Designing a helical minibinder against Vibrio NusB

The chosen site on NusB, a transcription antitermination factor from Vibrio, poses a mixed chemical problem. Leucine, valine and isoleucine side chains lie among lysines, arginines and the exposed backbone of a loop, so a binder has to cover nonpolar surface without stranding the polar groups beside it. Every structure and binding effect described here is a computed prediction, and none is measured.

Target sequence: MATNKKKLARVVNTHRANLIKLYSLNFEGSATQAIEQITTRAVERAYEQHGPPPPGEVMKAWVIESRAPQWVCRATFDLLIELDWLPNTDIEKAIAARFLLLNDYPISESWKALLGEWLELAKQAQKENSDEYE

Starting design: DDEFLRKIFDIMIFLEALIDELEESGDNSEEAEEIIRILRTLMAILWDIFPEERRRRRRRRKRRRRRQ

Modelled complex:
């Protein structure tokens, strides 16, 4: 049994702020600019109804507490994919698998080939996790 | 420098895994709680490094372009 990979998939599934950290590796802007783009995308996609962007320091709180609202995660993943990002480490593959499943993205054959067992591990972690996706 | 930011990212995921293990262990001692507080403090420190290092990378890239 791939115990280390299963544990990694659980950690990624439990901690919703992982996506924000990954986006920060690929986004060339300030935290304020990032949160503004995330909020704008969430409103465009109706993940969030209304409200001004949260202050940039709210991202730090989400990262420290390892949780972020569902609308943040959905919008952040959309933006990450639009940067033409592809996962290239086990951690990144675990994150991609989790959020492809949770955001109801079509999973192309190229994604299936790239992620391999990480898709099944993410499905298992989602079933086992009592953590609410908000 | 890209490798450095990736290492910081990996360390933050590792810290989350350690916190998760301690919380699942059921150890509610003061020592376990203090360890979790230390791990979250490290997370905050590492997170504060991200924006500064990204600004350094952008300045370096801009300087290279001007020389060409």
């Amino acid at each position: 049994m791939a115990t280390n990979k299963k544990k990694l998939a659980r950690v990624v599934n439990t901690h919703r702020a992982n996506l924000i950290k990954l986006y920060s590796l690929n986004f060339e802007g300030s935290a304020t600019q990032a949160i503004e783009q995330i909020t704008t995308r969430a409103v465009e996609r109706a993940y969030e109804q209304h409200g001004p962007p949260p202050p940039g320091e709210v991202m730090k709180a989400w990262v420290i507490e390892s949780r972020a609202p569902q609308w943040v995660c959905r919008a952040t993943f959309d933006l990450l994919i639009e940067l033409d990002w592809l996962p290239n480490t086990d951690i990144e593959k675990a994150i991609a698998a989790r959020f492809l499943l949770l955001n109801d993205y079509p999973i192309s054959e190229s994604w299936k080939a790239l992620l391999g067992e990480w898709l099944e591990l993410a499905k298992q972690a989602q079933k086992e996790n009592s953590d609410e996706y908000e | 420098d890209d490798e450095f930011l990736r290492k910081i990212f990996d360390i933050m995921i590792f810290l989350e895994a350690l916190i998760d293990e301690l919380e699942e262990s059921g150890d509610n001692s003061e020592e376990a709680e203090e360890i979790i507080r230390i791990l979250r403090t490290l997370m905050a420190i590492l997170w504060d490094i991200f924006p500064e290092e990204r600004r350094r990378r952008r300045r370096r890239r801009k300087r290279r372009r001007r020389r060409q």

The binder has 68 residues in two helices. Each variant is built from the best design so far, called the parent sequence, and compared with it.

The first variant is D20F+M43K. Binder D20, in helix 1, only grazes target V11, T14 and H15, while M43, in helix 2, grazes target K21, V63 and I64. Set against the parent sequence, it is predicted to be a weaker binder, with no reliable pose. A lysine beside target K21 and nonpolar side chains may be unwelcome, as may the bulky ring, but the two cannot be separated.

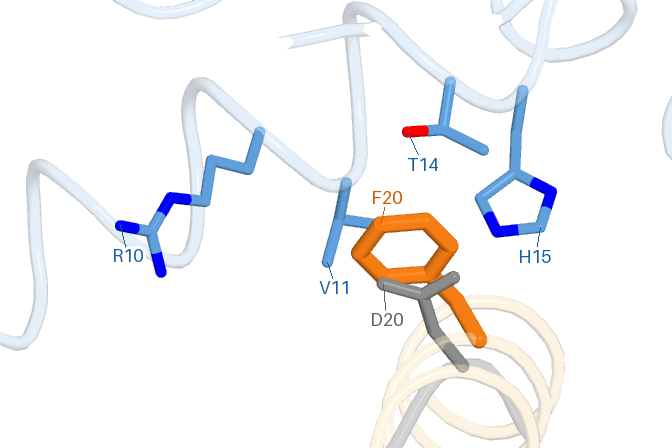
D20F on the parent's pose near target R10, V11, T14 and H15, with the old side chain gray, the new one orange and target residues blue. Throughout, dashed lines are the polar contacts of just the one model drawn; only those that persist from model to model count as bonds in the text.

In D20S+R40Y+W47E, D20 is replaced along with two helix 2 residues. R40 hydrogen bonds to the backbone of target I64, and W47 lies against target K21, S24, M59, K60 and V63. The predicted call is worse, and the binder finds no dependable placement. Trading a broad indole for a small charged group plausibly leaves that patch uncovered, though the other replacements may contribute.

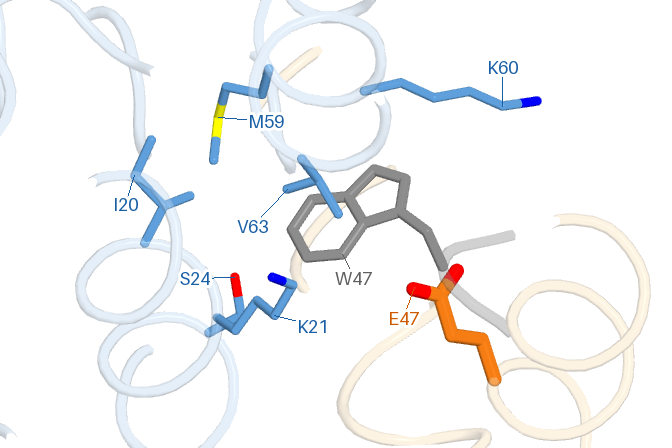
W47E on the parent's pose, with target K21, S24, M59, K60 and V63.

Next comes M12S+A17V+R58K. Binder M12 rests on target K21, A17 brushes target V11, and R58 skirts the target loop from E28 to S30. The interface is expected to become neither stronger nor weaker, so the parent stays. S12 hydrogen bonds to target K21, V17 packs on V11 and K58 on E28, while binder D20 gains contacts with target K7 and V11. Added contacts evidently need not improve the prediction.

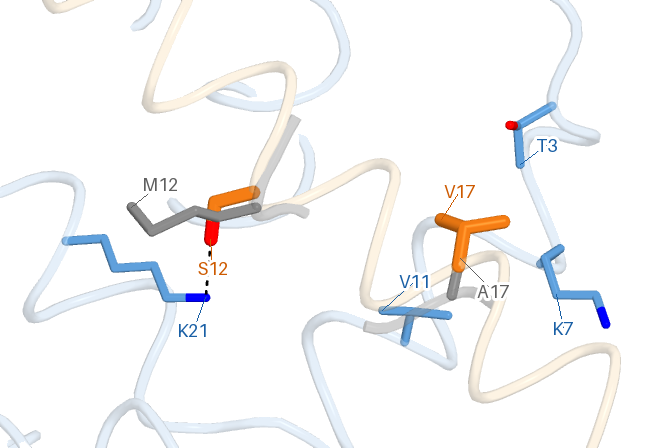
M12S and A17V with target K7, V11 and K21.

L5A+E16A shortens two helix 1 side chains. L5 scarcely reaches target L25, whereas E16 packs on target H15, forms a salt bridge with K21 and hydrogen bonds to S66. The variant is modelled as a weaker binder, without a trustworthy pose. Alanine cannot supply the carboxylate's polar interactions, making E16A the likelier cause.

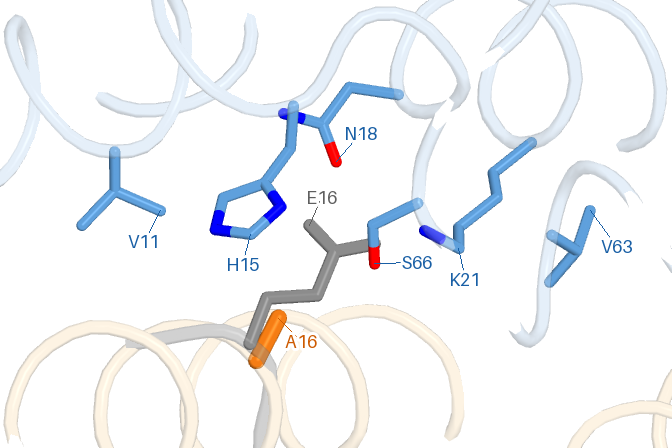
E16A on the parent's pose, with target H15, N18, K21 and S66.

In R6P+A17Y+R40K, the outgoing R6 pairs with target E92, A17 sits at the edge of target V11, and R40 bonds to the target I64 backbone. The computed call is worse, again with no settled pose. Proline can disrupt helix 1, tyrosine may crowd the interface, and lysine may not reproduce arginine's hydrogen bonding.

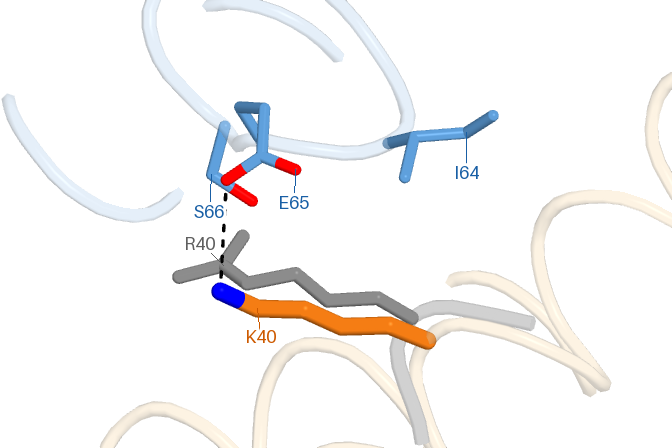
R40K with target I64, E65 and S66.

R40Y+D48E alters the same arginine together with D48, which forms a salt bridge with target K60. The predicted interface weakens, and no convincing pose emerges. Since D48E keeps its charge, suspicion falls on R40Y, although the longer acid could also misalign the salt bridge.

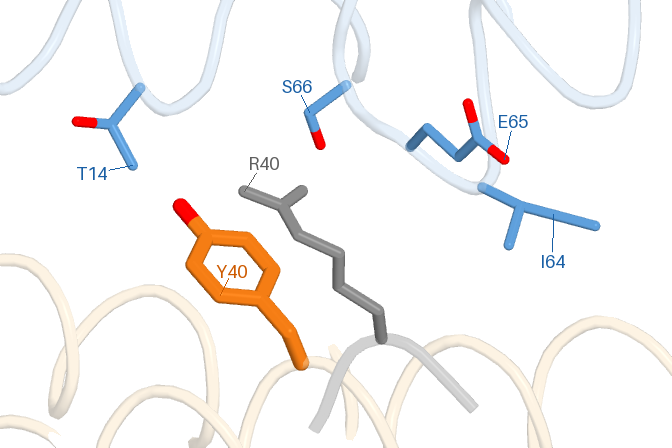
R40Y with target T14, I64, E65 and S66.

R40I+R54S+R58Q removes arginines along helix 2. Besides R40 and the lightly engaged R58, it takes out R54, which packs on target S24 and F27 and hydrogen bonds to the backbone of S24, L25 and F27. This variant is predicted to bind more weakly and cannot be placed with confidence. Serine is probably too short to reach those carbonyls. Every variant replacing R40 has lost its pose, but none changes R40 alone.

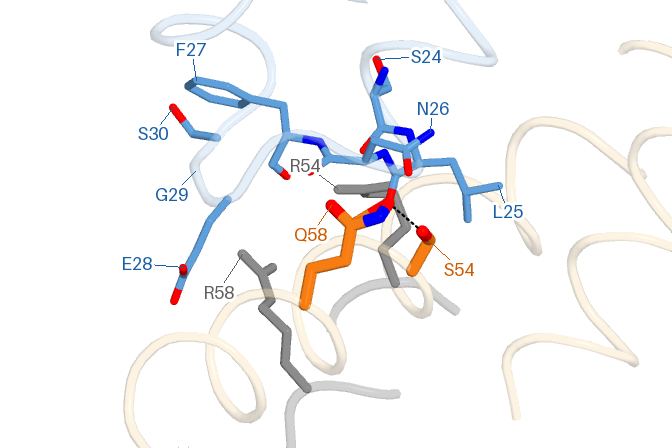
R54S and R58Q with target S24, L25, F27, E28, G29 and S30.

I35A+P51W changes two helix 2 residues, neither in steady contact with the target. The predicted call is far better, and this becomes the parent sequence. W51 packs on target S24, S30 and A31, while A35 remains out of contact. Binder R58 now packs on target S30 and bonds to the G29 backbone, and R40 gains a salt bridge with target E65. The indole probably covers unused surface, and removing proline may regularize the helix, though a contribution from I35A is not excluded.

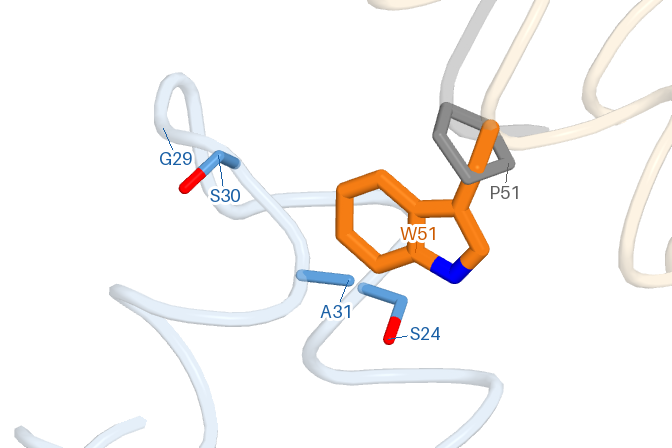
P51W with target S24, G29, S30 and A31.

In L5M+F50E, L5 is marginal to target L25, and F50 lies on target S24 and L25. The variant is computed to be an equivalent binder and is not kept. M5 stays marginal, and E50 hydrogen bonds to target S24. Binder R54 gains packing on S24, but R40 loses its packing on target I64 and its bridge to E65, and W47 leaves K21. The gains may offset the losses.

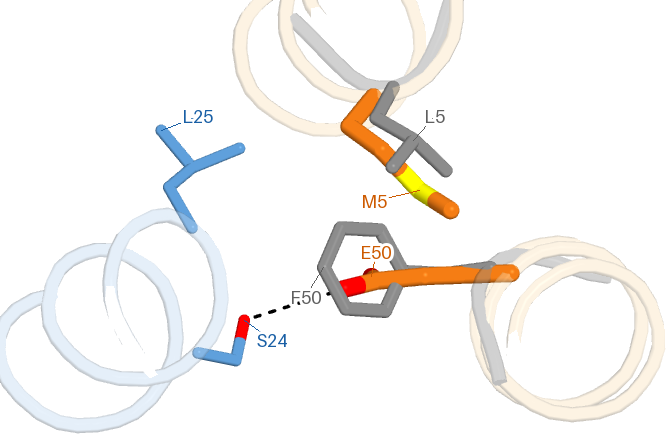
F50E and L5M with target S24 and L25.

D10G+E24A removes two helix 1 acids. D10 makes only glancing contact with target I91, and E24 forms a salt bridge with target R10. The modelled call is worse. G10 still grazes I91, A24 has no steady partner, and binder F9 slips off target L25. The lost charge pair could be responsible, as could glycine's tendency to loosen a helix.

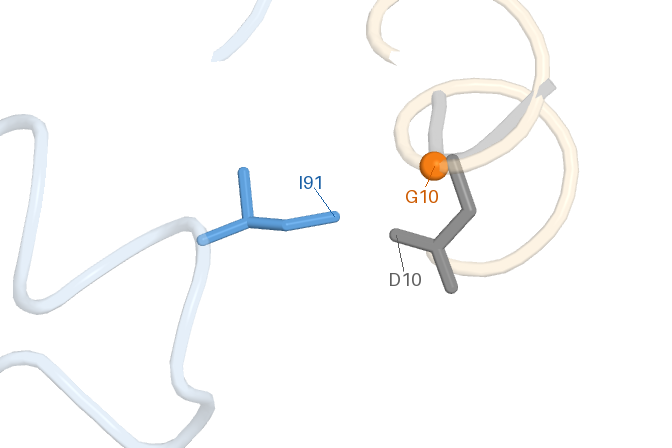
D10G with target I91.

F9M+I13N replaces two hydrophobic helix 1 residues. F9 packs on target K21, L22, L25 and I91, and I13 on target N18 and I91. The interface is expected to become stronger, and both replacements are carried forward. M9 packs on target K21, and N13 hydrogen bonds to it. Binder E16 gains a hydrogen bond to target H15, E24 packs on R10, and M43 on I64. Meanwhile, the binder's R6, A17 and E21 lose their contacts with target E92, V11 and K7, respectively. Helix 1 may be settling into a better fit around target K21, despite giving up hydrophobic packing.

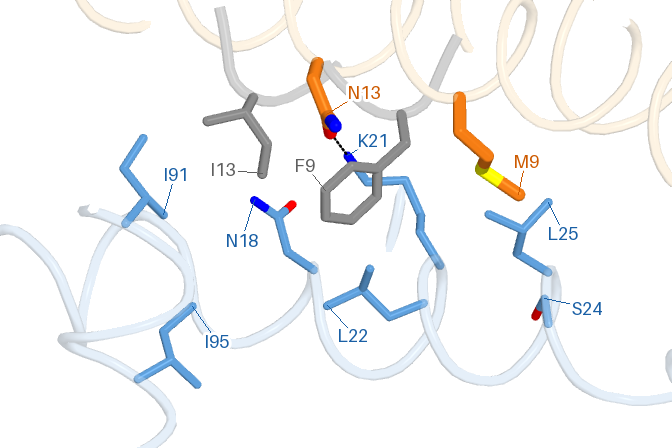
F9M and I13N with target N18, K21, L22, L25 and I91.

E33R+R66A involves two helix 2 residues with no steady target contact. The variant is predicted to bind as well as the parent, which is retained. Neither new residue engages the target, which probably explains why these charge changes matter little.

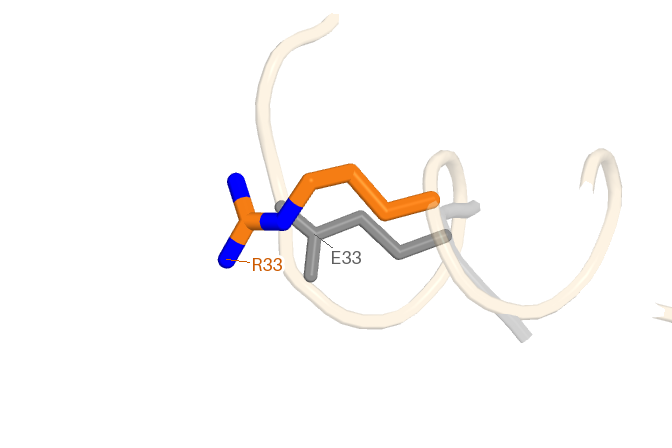
E33R, with no target residue near enough to draw.

In D2N+D20S, D2 has no steady partner, while D20 in this parent pairs with target R10 and packs on T14. The computed call is no difference, and the parent stands. N2 brushes target L25 and S20 brushes T14. Binder W47 regains target K21, and E24 loses its packing on R10. The D20 salt bridge seems dispensable here, perhaps because E24 offers another acid nearby.

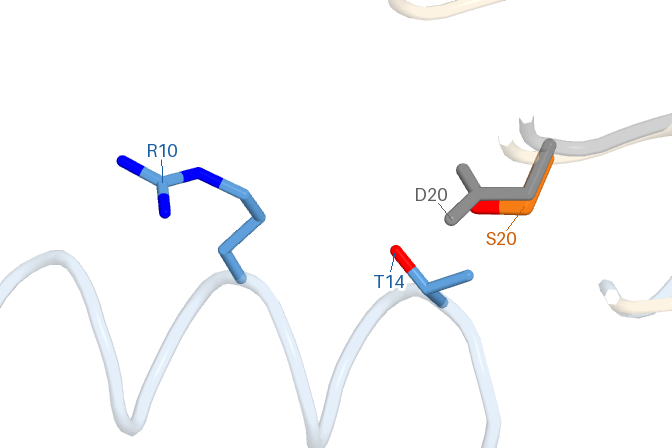
D20S with target R10 and T14.

D48Y+R58P replaces the partner of target K60 and the arginine that packs on target G29 and S30 and bonds to the G29 backbone. The modelled interface becomes weaker. Neither Y48 nor P58 holds a steady contact. Binder A44 leaves target I64, although W47 reaches it and M9 reaches target L22. The extra packing apparently cannot make up for the lost polar anchors and a proline in the helix.

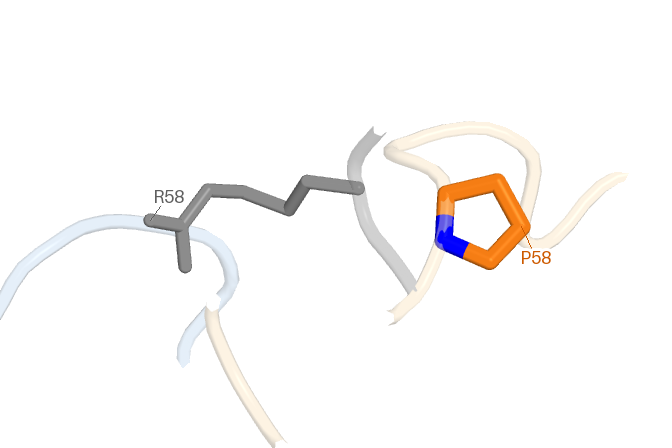
R58P, with the old binder laid onto the new pose and no target residue near enough to draw.

In R6H+R37A+R54K, R6 now rests on target L25, R37 has no steady contact, and R54 bonds to the backbone of target S24, L25 and F27. The variant is predicted to be a stronger binder and becomes the parent sequence. H6 still packs on L25, A37 stays out of contact, and K54 keeps the bonds to S24 and F27. Lysine appears to be an adequate donor here, but the contacts do not explain the gain.

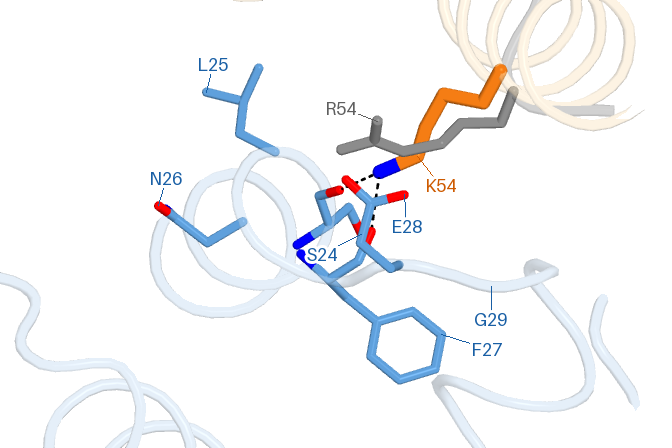
R54K with target S24, L25 and F27.

E16T+W51L shrinks a residue in each helix. E16 hydrogen bonds to target H15 and S66 and pairs with K21, and W51 covers target S24, S30 and A31. The predicted call is worse. T16 merely packs on H15, and L51 hardly reaches A31. New contacts from binder L5 to target L25, M9 to L22 and N13 to N18 do not compensate. The result fits both the earlier loss with E16A and the gain with P51W, without isolating either position.

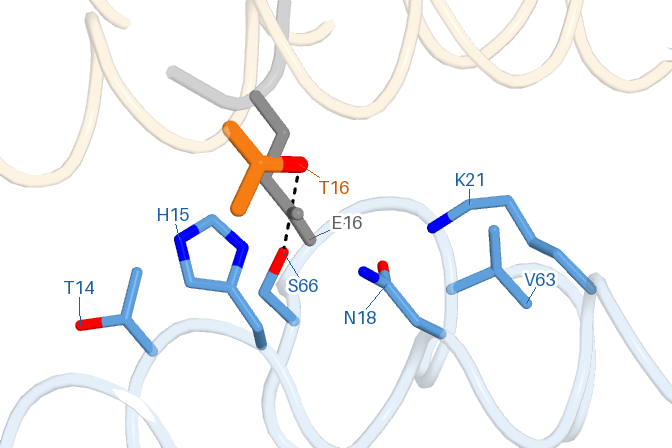
E16T with target H15, N18, K21 and S66.

The best design overall carries R6H+F9M+I13N+I35A+R37A+P51W+R54K. It has a confidently modelled interface and is predicted to bind far better than the start.

Final design: DDEFLHKIMDIMNFLEALIDELEESGDNSEEAEEAIAILRTLMAILWDIFWEEKRRRRRRRKRRRRRQ

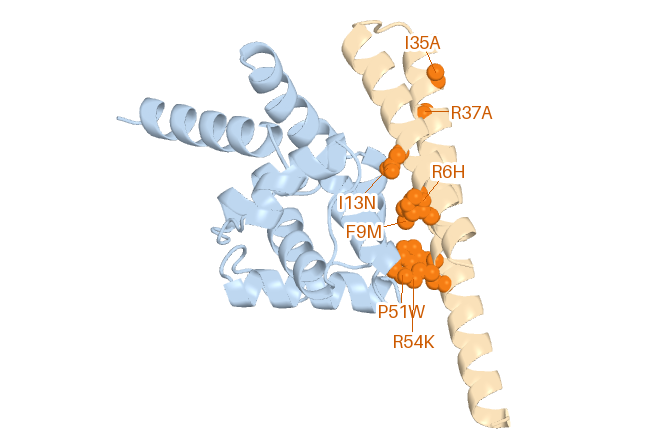
The final complex, with the target pale blue, the binder pale orange and side chains that differ from the start as orange spheres.

On helix 1, the predictions favor a binder that surrounds target K21 with glutamate at 16, a hydrogen bond acceptor at 13 and flexible methionine at 9, and offers target R10 an acid at 24. On helix 2, they favor large aromatics at 47, against target K60 and V63, and at 51, against S24, S30 and A31. They also favor an acid at 48 for target K60, and long basic side chains at 54 and 58 for the backbone between target S24 and G29. Arginine at 40, beside target I64, looks worth keeping despite its closeness to the like charge of target R67.

Binder positions 12, 33, 50 and 66 appear tolerant, and 20 accepts serine in a later parent. The predictions disfavor shortening 16, 47 or 51, removing the charge partners of target R10 and K60 at 24 and 48, and putting proline or glycine into the contacting helices. Because every variant combines replacements, these preferences remain inferences.